The chemical problem at this site was to cover exposed aromatic side chains while accommodating the lysines, arginine and polar groups around them. Nonpolar surface is generally favorable to bury, but charged and polar groups give up water on burial and need partners in return. The target was a restriction system protein Mrr-like N-terminal domain-containing protein from Bacillales, possibly a single domain of it, and the binder was a helical minibinder of 72 residues.

Target sequence: MLKEKYSLNAETLNFITEFEKTVESGKVYTTQELVDLFEKSPFNKEQFDTYKKPKNNSIWYALKRSGNWTMLKRGVYQKK

Starting binder sequence: HSELELLEEEVEEMEEMFEDEFRDFKRKKGISKLDADNLREFLRENRSELSDDDVEFIEIFIEVLEALEALQ

This is the structural model for those sequences.
């Protein structure tokens, strides 16, 4: 069983949940832009750089779980 | 983009996320395409080798496949 001390999914969801409160309806971001913002946030941890799955996968997870974003196309999301 | 097109794009993204694992599973099972049922089988057979985050990804992927199947 692979044991990860921190859940990247959980931290990206926490980030998205806080960040989206500051985002006006209709604003558009790419997944990479959101990853870059996550990496500057206090939710990012240095150990995440060693994880197998990249942060963009967890950003996708967070956007789906939030429910406050519309996918316009692959890698491009609009705040509701 | 239609709801169908967006779901198909999500499936492509998810298959890329687990490309090696799904390729091995498809070869082992003799299947060419994933669906909700065989992805549930993948999850059951491989749970001990998957992180909790990976399980969360796959559970959403199953929901996406179910939505896609319901539209067809």
């Amino acid at each position: 069983m692979l044991k990860e001390k921190y859940s990247l999914n959980a931290e990206t969801l926490n980030f998205i949940t806080e960040f989206e409160k500051t985002v006006e309806s209709g604003k558009v971001y790419t997944t990479q832009e959101l990853v870059d913002l996550f990496e500057k946030s206090p939710f990012n941890k240095e150990q995440f750089d060693t994880y197998k799955k990249p942060k963009n996968n967890s950003i996708w997870y967070a956007l789906k779980r939030s429910g406050n974003w519309t996918m316009l196309k692959r890698g491009v999301y609009q705040k509701k | 983009h239609s709801e169908l097109e967006l779901l198909e794009e999500e499936v492509e993204e998810m298959e890329e996320m687990f490309e090696d694992e799904f390729r091995d599973f498809k070869r082992k099972k003799g299947i060419s395409k994933l669906d909700a049922d065989n992805l549930r089988e993948f999850l059951r057979e491989n749970r001990s080798e998957l992180s909790d985050d990976d399980v969360e990804f796959i559970e959403i992927f199953i929901e996406v496949l179910e939505a896609l199947e319901a539209l067809q």

All structures and binding outcomes described here came from computation, not from experiment.

The starting binder met the target through its first and third helices. Binder M14, M17, F57 and I60 lay against target W60, with F57 and I60 also reaching Y61. Binder E10, E16 and E21 formed salt bridges with target K64, R74 and K53, respectively, and binder D53 hydrogen-bonded to the target stretch from S7 to N9. Each design was made from, and compared with, the current lead, which at first was this starting binder. All replacements were in the binder.

The first design carried S51→H, and computed binding went down. The loop serine had made no steady contact with the target. The histidine packed against target Y51, but binder F57 lost its contacts with target S58 and Y61. Accommodating the ring may have shifted the neighboring helix, offsetting any benefit of the new contact. The serine was kept.

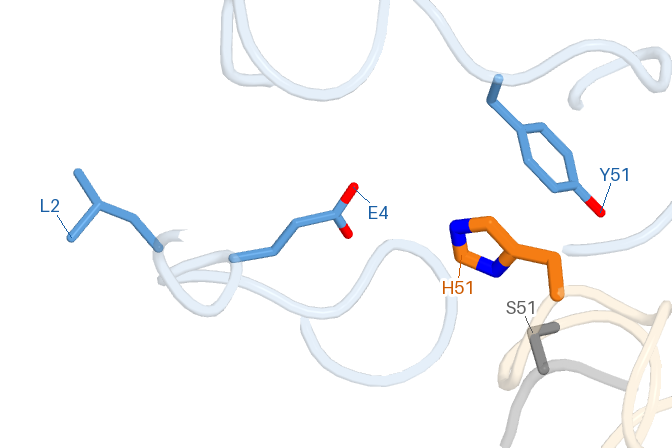
S51→H is shown near target L2, E4 and Y51, with the old side chain in gray, the new one in orange and target residues in blue. Here and below, any dashes link polar atoms that lie close in one sampled model; a bond that most other predictions lack is treated as absent in the text.

With E16→W and D53→L together, predicted binding was far weaker. Binder E16 had paired with target R74, while D53 had hydrogen-bonded to target S7 and the backbone of L8 and N9. Neither new side chain could stand in for a carboxylate in those interactions. The model gave no reliable placement for this binder, so its contacts were unknown and the loss could not be assigned to one replacement. Both were discarded.

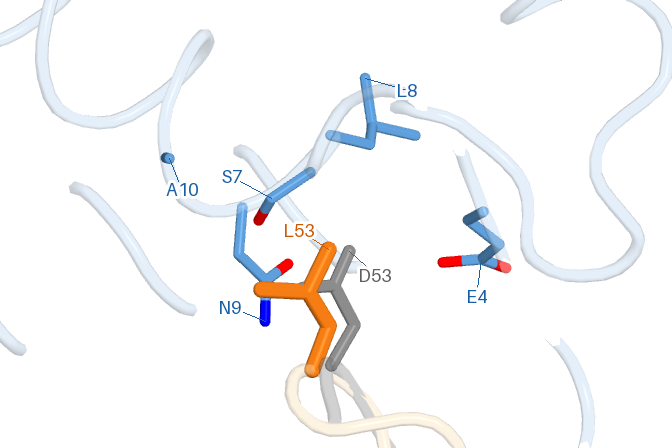
D53→L is shown near target E4, S7, L8, N9 and A10, with the variant laid onto the earlier design's pose.

Predicted affinity rose with F57→I. The phenylalanine, in the third helix, had spread across target N9, K53, N57, S58, W60 and Y61, whereas the isoleucine touched only N57, W60 and Y61. The smaller side chain thus preserved the packing on the aromatic pair, and it plausibly fitted there without crowding the polar residues nearby. This design became the current lead.

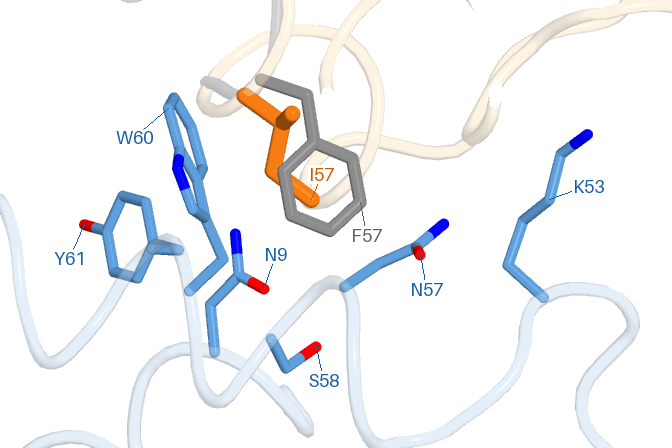
F57→I is shown with target N9, K53, N57, S58, W60 and Y61.

The pair E9→A and K28→R was predicted to be helpful. In the current lead, binder E9 had only grazed target M71, K73 and R74, and the alanine remained similarly peripheral. Neither residue at binder position 28 contacted the target steadily. Elsewhere, binder E13 gained a salt bridge with target R74, perhaps because a competing carboxylate was gone. The separate contributions were unresolved, and both replacements were carried forward.

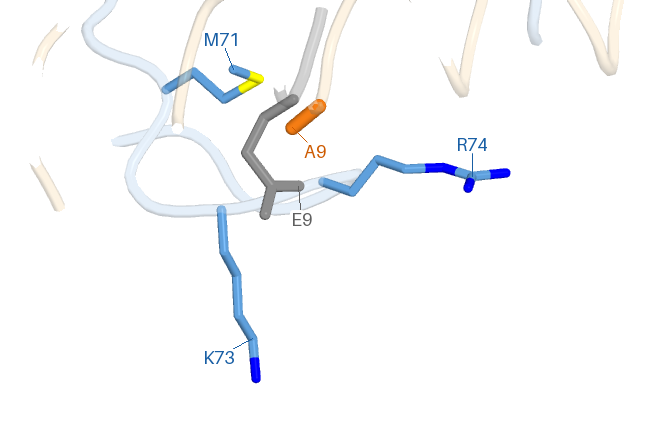
E9→A is shown with target M71, K73 and R74.

Computed binding went up when M14→V was combined with E56→Q. By this stage binder M14 had no steady target contact, but the valine packed on target W60. The glutamine retained the glutamate's hydrogen bond to target N9 and its packing on Y61. Binder E10, E13 and I60 gained packing on target W60, R74 and K64, respectively, while binder E12 and E13 lost salt bridges to R74 and binder F61 left W60. A compact side chain may have seated the first helix better against the tryptophan, although this design alone could not separate the replacements. Both entered the current lead.

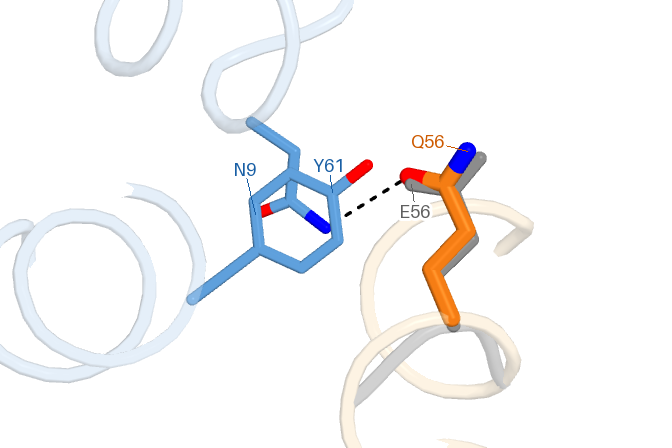
E56→Q is shown with target N9 and Y61.

L6→I with E16→V left predicted affinity about unchanged. Binder position 6 stayed in marginal contact with the target strand around M71. The valine at position 16 packed on target R74 in place of the salt bridge, and binder H1 gained contact with target L72, while binder E10 and E13 lost packing on W60 and R74. That salt bridge therefore appeared dispensable in this setting. The current lead was retained.

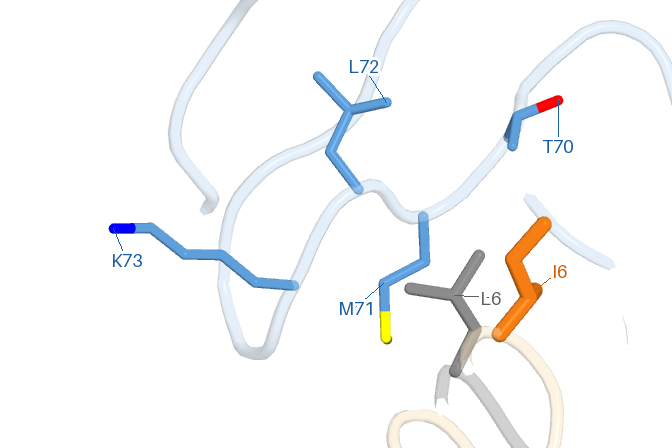
L6→I is shown with target T70, M71, L72 and K73.

Shortening an acidic side chain in the first helix, E13→D, was predicted to be harmless. The glutamate had packed on target R74 and hydrogen-bonded to Y77. The aspartate lost that hydrogen bond but formed a salt bridge with R74, as did binder E12. The exchanges seemed to balance, and the replacement was not adopted.

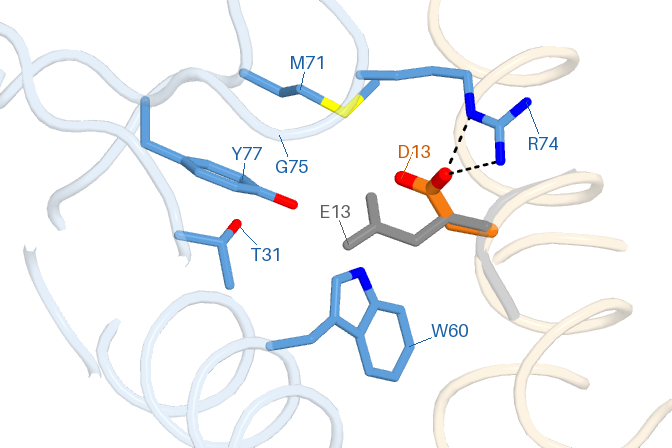
E13→D is shown with target T31, W60, M71, R74, G75 and Y77.

For L6→E, computed binding stayed about level. The leucine had only brushed the target, whereas the glutamate packed on target T70 and M71 and hydrogen-bonded to the M71 backbone. Binder E13 gained a salt bridge with target R74, but binder E10 lost both its hydrogen bond and its packing with W60. Gains at the edge may have been paid for nearer the center, and L6 stayed.

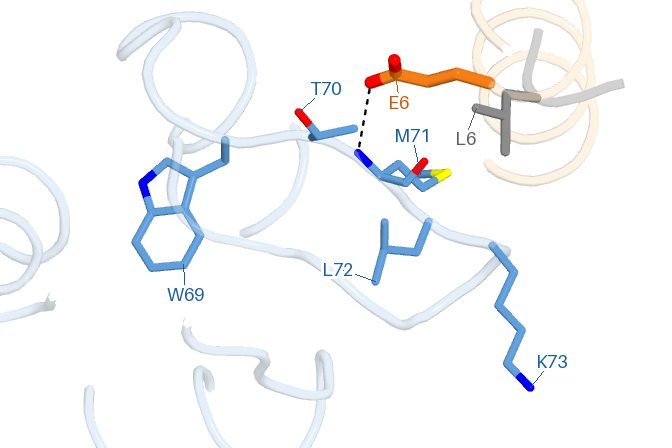
L6→E is shown with target W69, T70, M71, L72 and K73.

Predicted binding was essentially the same after E12→S. Binder E12 had been in only glancing contact with target R74, and the serine hydrogen-bonded to it. An exposed hydrogen bond competes with water, which could explain the lack of benefit. The current lead did not change.

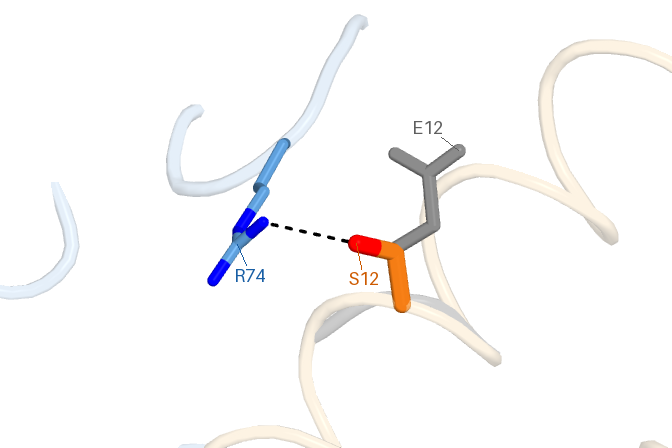
E12→S is shown with target R74.

The reversion Q56→E had no appreciable effect on predicted affinity. Amide and carboxylate alike hydrogen-bonded to target N9 and packed on Y61, so charge seemed unimportant here. This suggested that M14→V had supplied most of the earlier gain from that pair. The glutamine remained in the current lead.

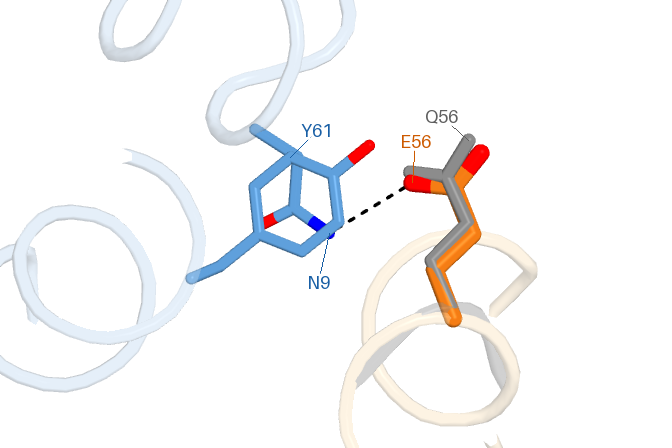
Q56→E is shown with target N9 and Y61.

Together, E12→R and V64→I were predicted to be harmless. The arginine packed on target R74 despite their like charges. The isoleucine, in the third helix, packed on target W60, which the valine had scarcely reached. Binder E10 lost packing on W60, however, and binder E13 traded packing on R74 for a salt bridge. Contacts appeared to have been redistributed without net benefit, and neither replacement was kept.

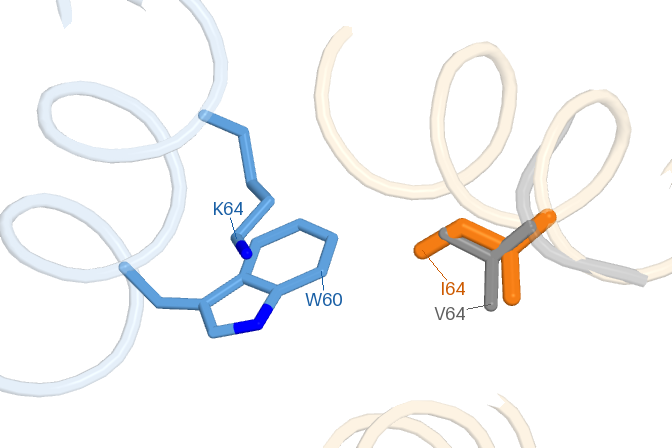
V64→I is shown with target W60 and K64.

Predicted affinity fell with E12→Y and E21→Y. The tyrosine at position 12 packed on target R74, but the one at position 21 found no lasting partner where the glutamate had formed a salt bridge with target K53. Binder M17 also lost its backbone hydrogen bond to K53, and binder E10 and E13 lost packing on target W60 and R74. Loosening around K53 was a plausible cause, though either tyrosine could have contributed. The design was set aside.

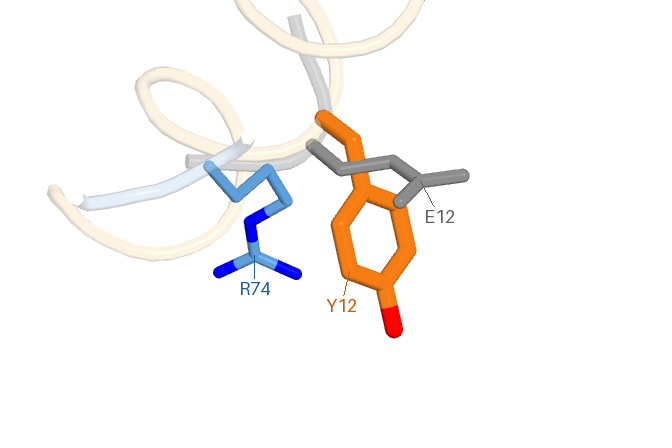
E12→Y is shown with target R74.

V14→P was predicted to be very harmful. The valine had packed on target W60 from within the first helix, and with proline the complex could not be modelled with confidence. Proline lacks the backbone NH needed for helical hydrogen bonding, so it probably distorted a helix that supplied much of the interface. V14 was retained.

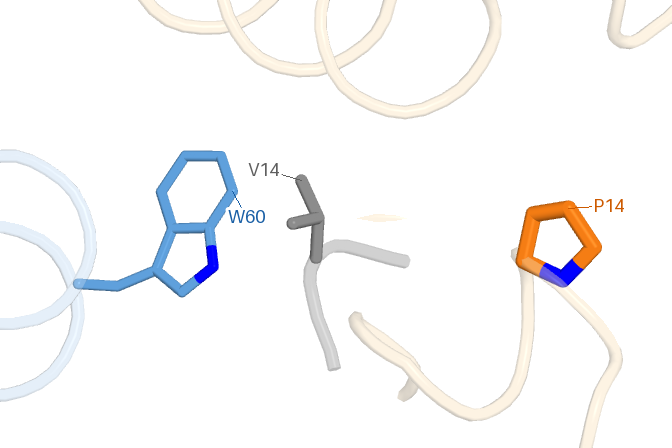
V14→P is shown near target W60, with the variant laid onto the earlier design's pose.

Combining E12→Y with V64→E made predicted binding weaker. The tyrosine again packed on target R74, and the glutamate formed a salt bridge with target K64, which the valine had only skimmed. These added contacts did not explain the decline. A charge beside target W60 may have been costly to shield from water, but E12→Y was common to this design and the earlier tyrosine pair and could equally have been responsible. Neither replacement was carried forward.

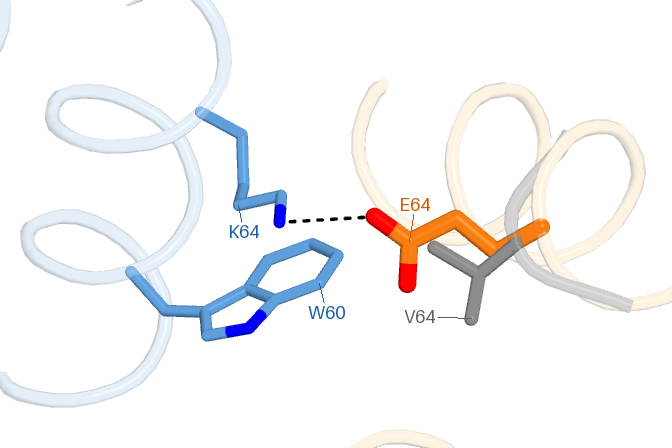
V64→E is shown with target W60 and K64.

Computed binding went down sharply with F18→Y and D53→V. The binder adopted a different pose, in which the tyrosine packed on target K5, whereas the phenylalanine had packed on K53. The valine had no steady target contact, and the aspartate's hydrogen bonds to target S7, L8 and N9 were gone. Both designs that made binder D53 nonpolar had now shown large predicted losses, pointing to a role as an anchor, although each also carried another replacement. The current lead stood.

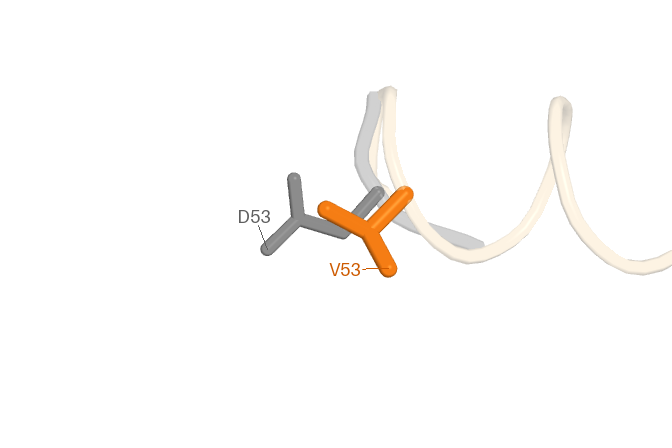
D53→V is shown with the old binder laid onto the new pose, with no target residue close enough to be drawn.

Q56→E with I60→V produced little change in computed binding. Binder position 56 kept its contacts with target N9 and Y61, and the valine packed on target W60, Y61 and K64 just as the isoleucine had. Binder V64 also came to rest on W60, possibly compensating for the smaller side chain. The pair was not adopted.

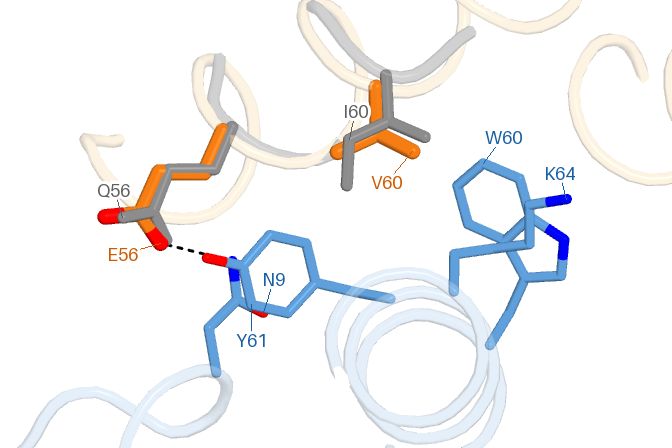
I60→V and Q56→E are shown with target N9, W60, Y61 and K64.

S51→E was likewise predicted to be harmless. The loop serine had lightly touched target E4, while the glutamate made no steady target contact, and binder V64 gained packing on target W60. Unlike the histidine tried earlier, this side chain stayed clear of the target, which may explain why it was tolerated. S51 was kept.

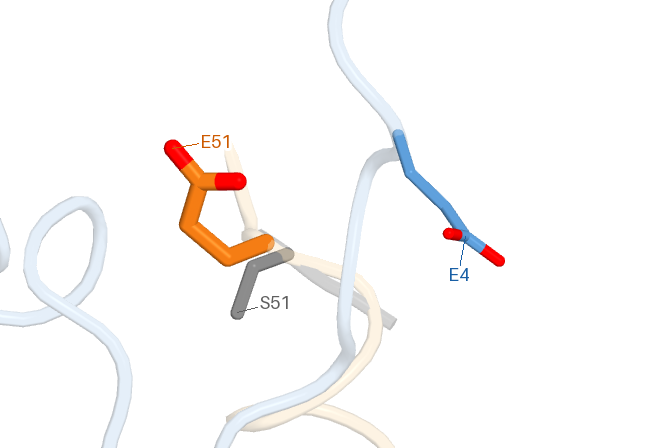
S51→E is shown with target E4.

The best design overall was the one reached with M14→V and E56→Q, which also carried F57→I, E9→A and K28→R. Its predicted binding was far stronger than that of the starting binder, and its interface was modelled with confidence.

Final binder sequence: HSELELLEAEVEEVEEMFEDEFRDFKRRKGISKLDADNLREFLRENRSELSDDDVQIIEIFIEVLEALEALQ

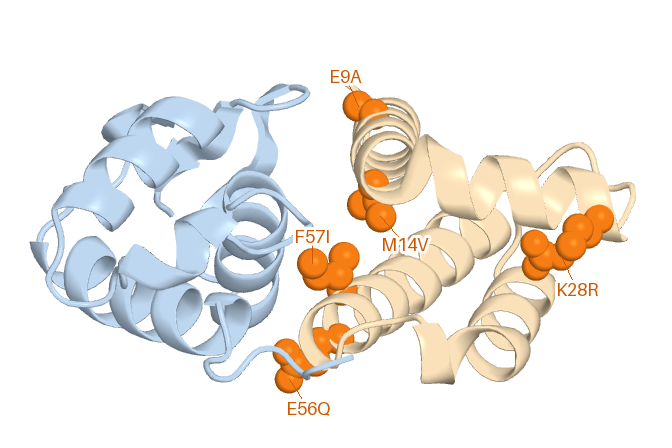
The whole final complex is shown with the target in pale blue, the binder in pale orange and the side chains that differ from the start as orange spheres.

Taken together, the predictions favored aliphatic packing on target W60 and Y61, supplied by binder V14, M17, I57 and I60. Isoleucine was preferred to phenylalanine at position 57, valine appeared preferable to methionine at 14, and either isoleucine or valine served at 60. Around this core, the favored binder kept D53 for hydrogen bonding to target S7 through N9, E10 against target W60 and K64, and F18 and E21 against target K53, although none of these was varied alone. Binder position 56 accepted glutamine or glutamate beside target N9, while positions 6, 12, 13 and 16 tolerated several changes without predicted gain. The predictions argued against proline at binder position 14 and histidine at 51. With less certainty, because these came in pairs, they also disfavored nonpolar residues at 53, tyrosine at 12, 18 or 21, tryptophan at 16 and glutamate at 64.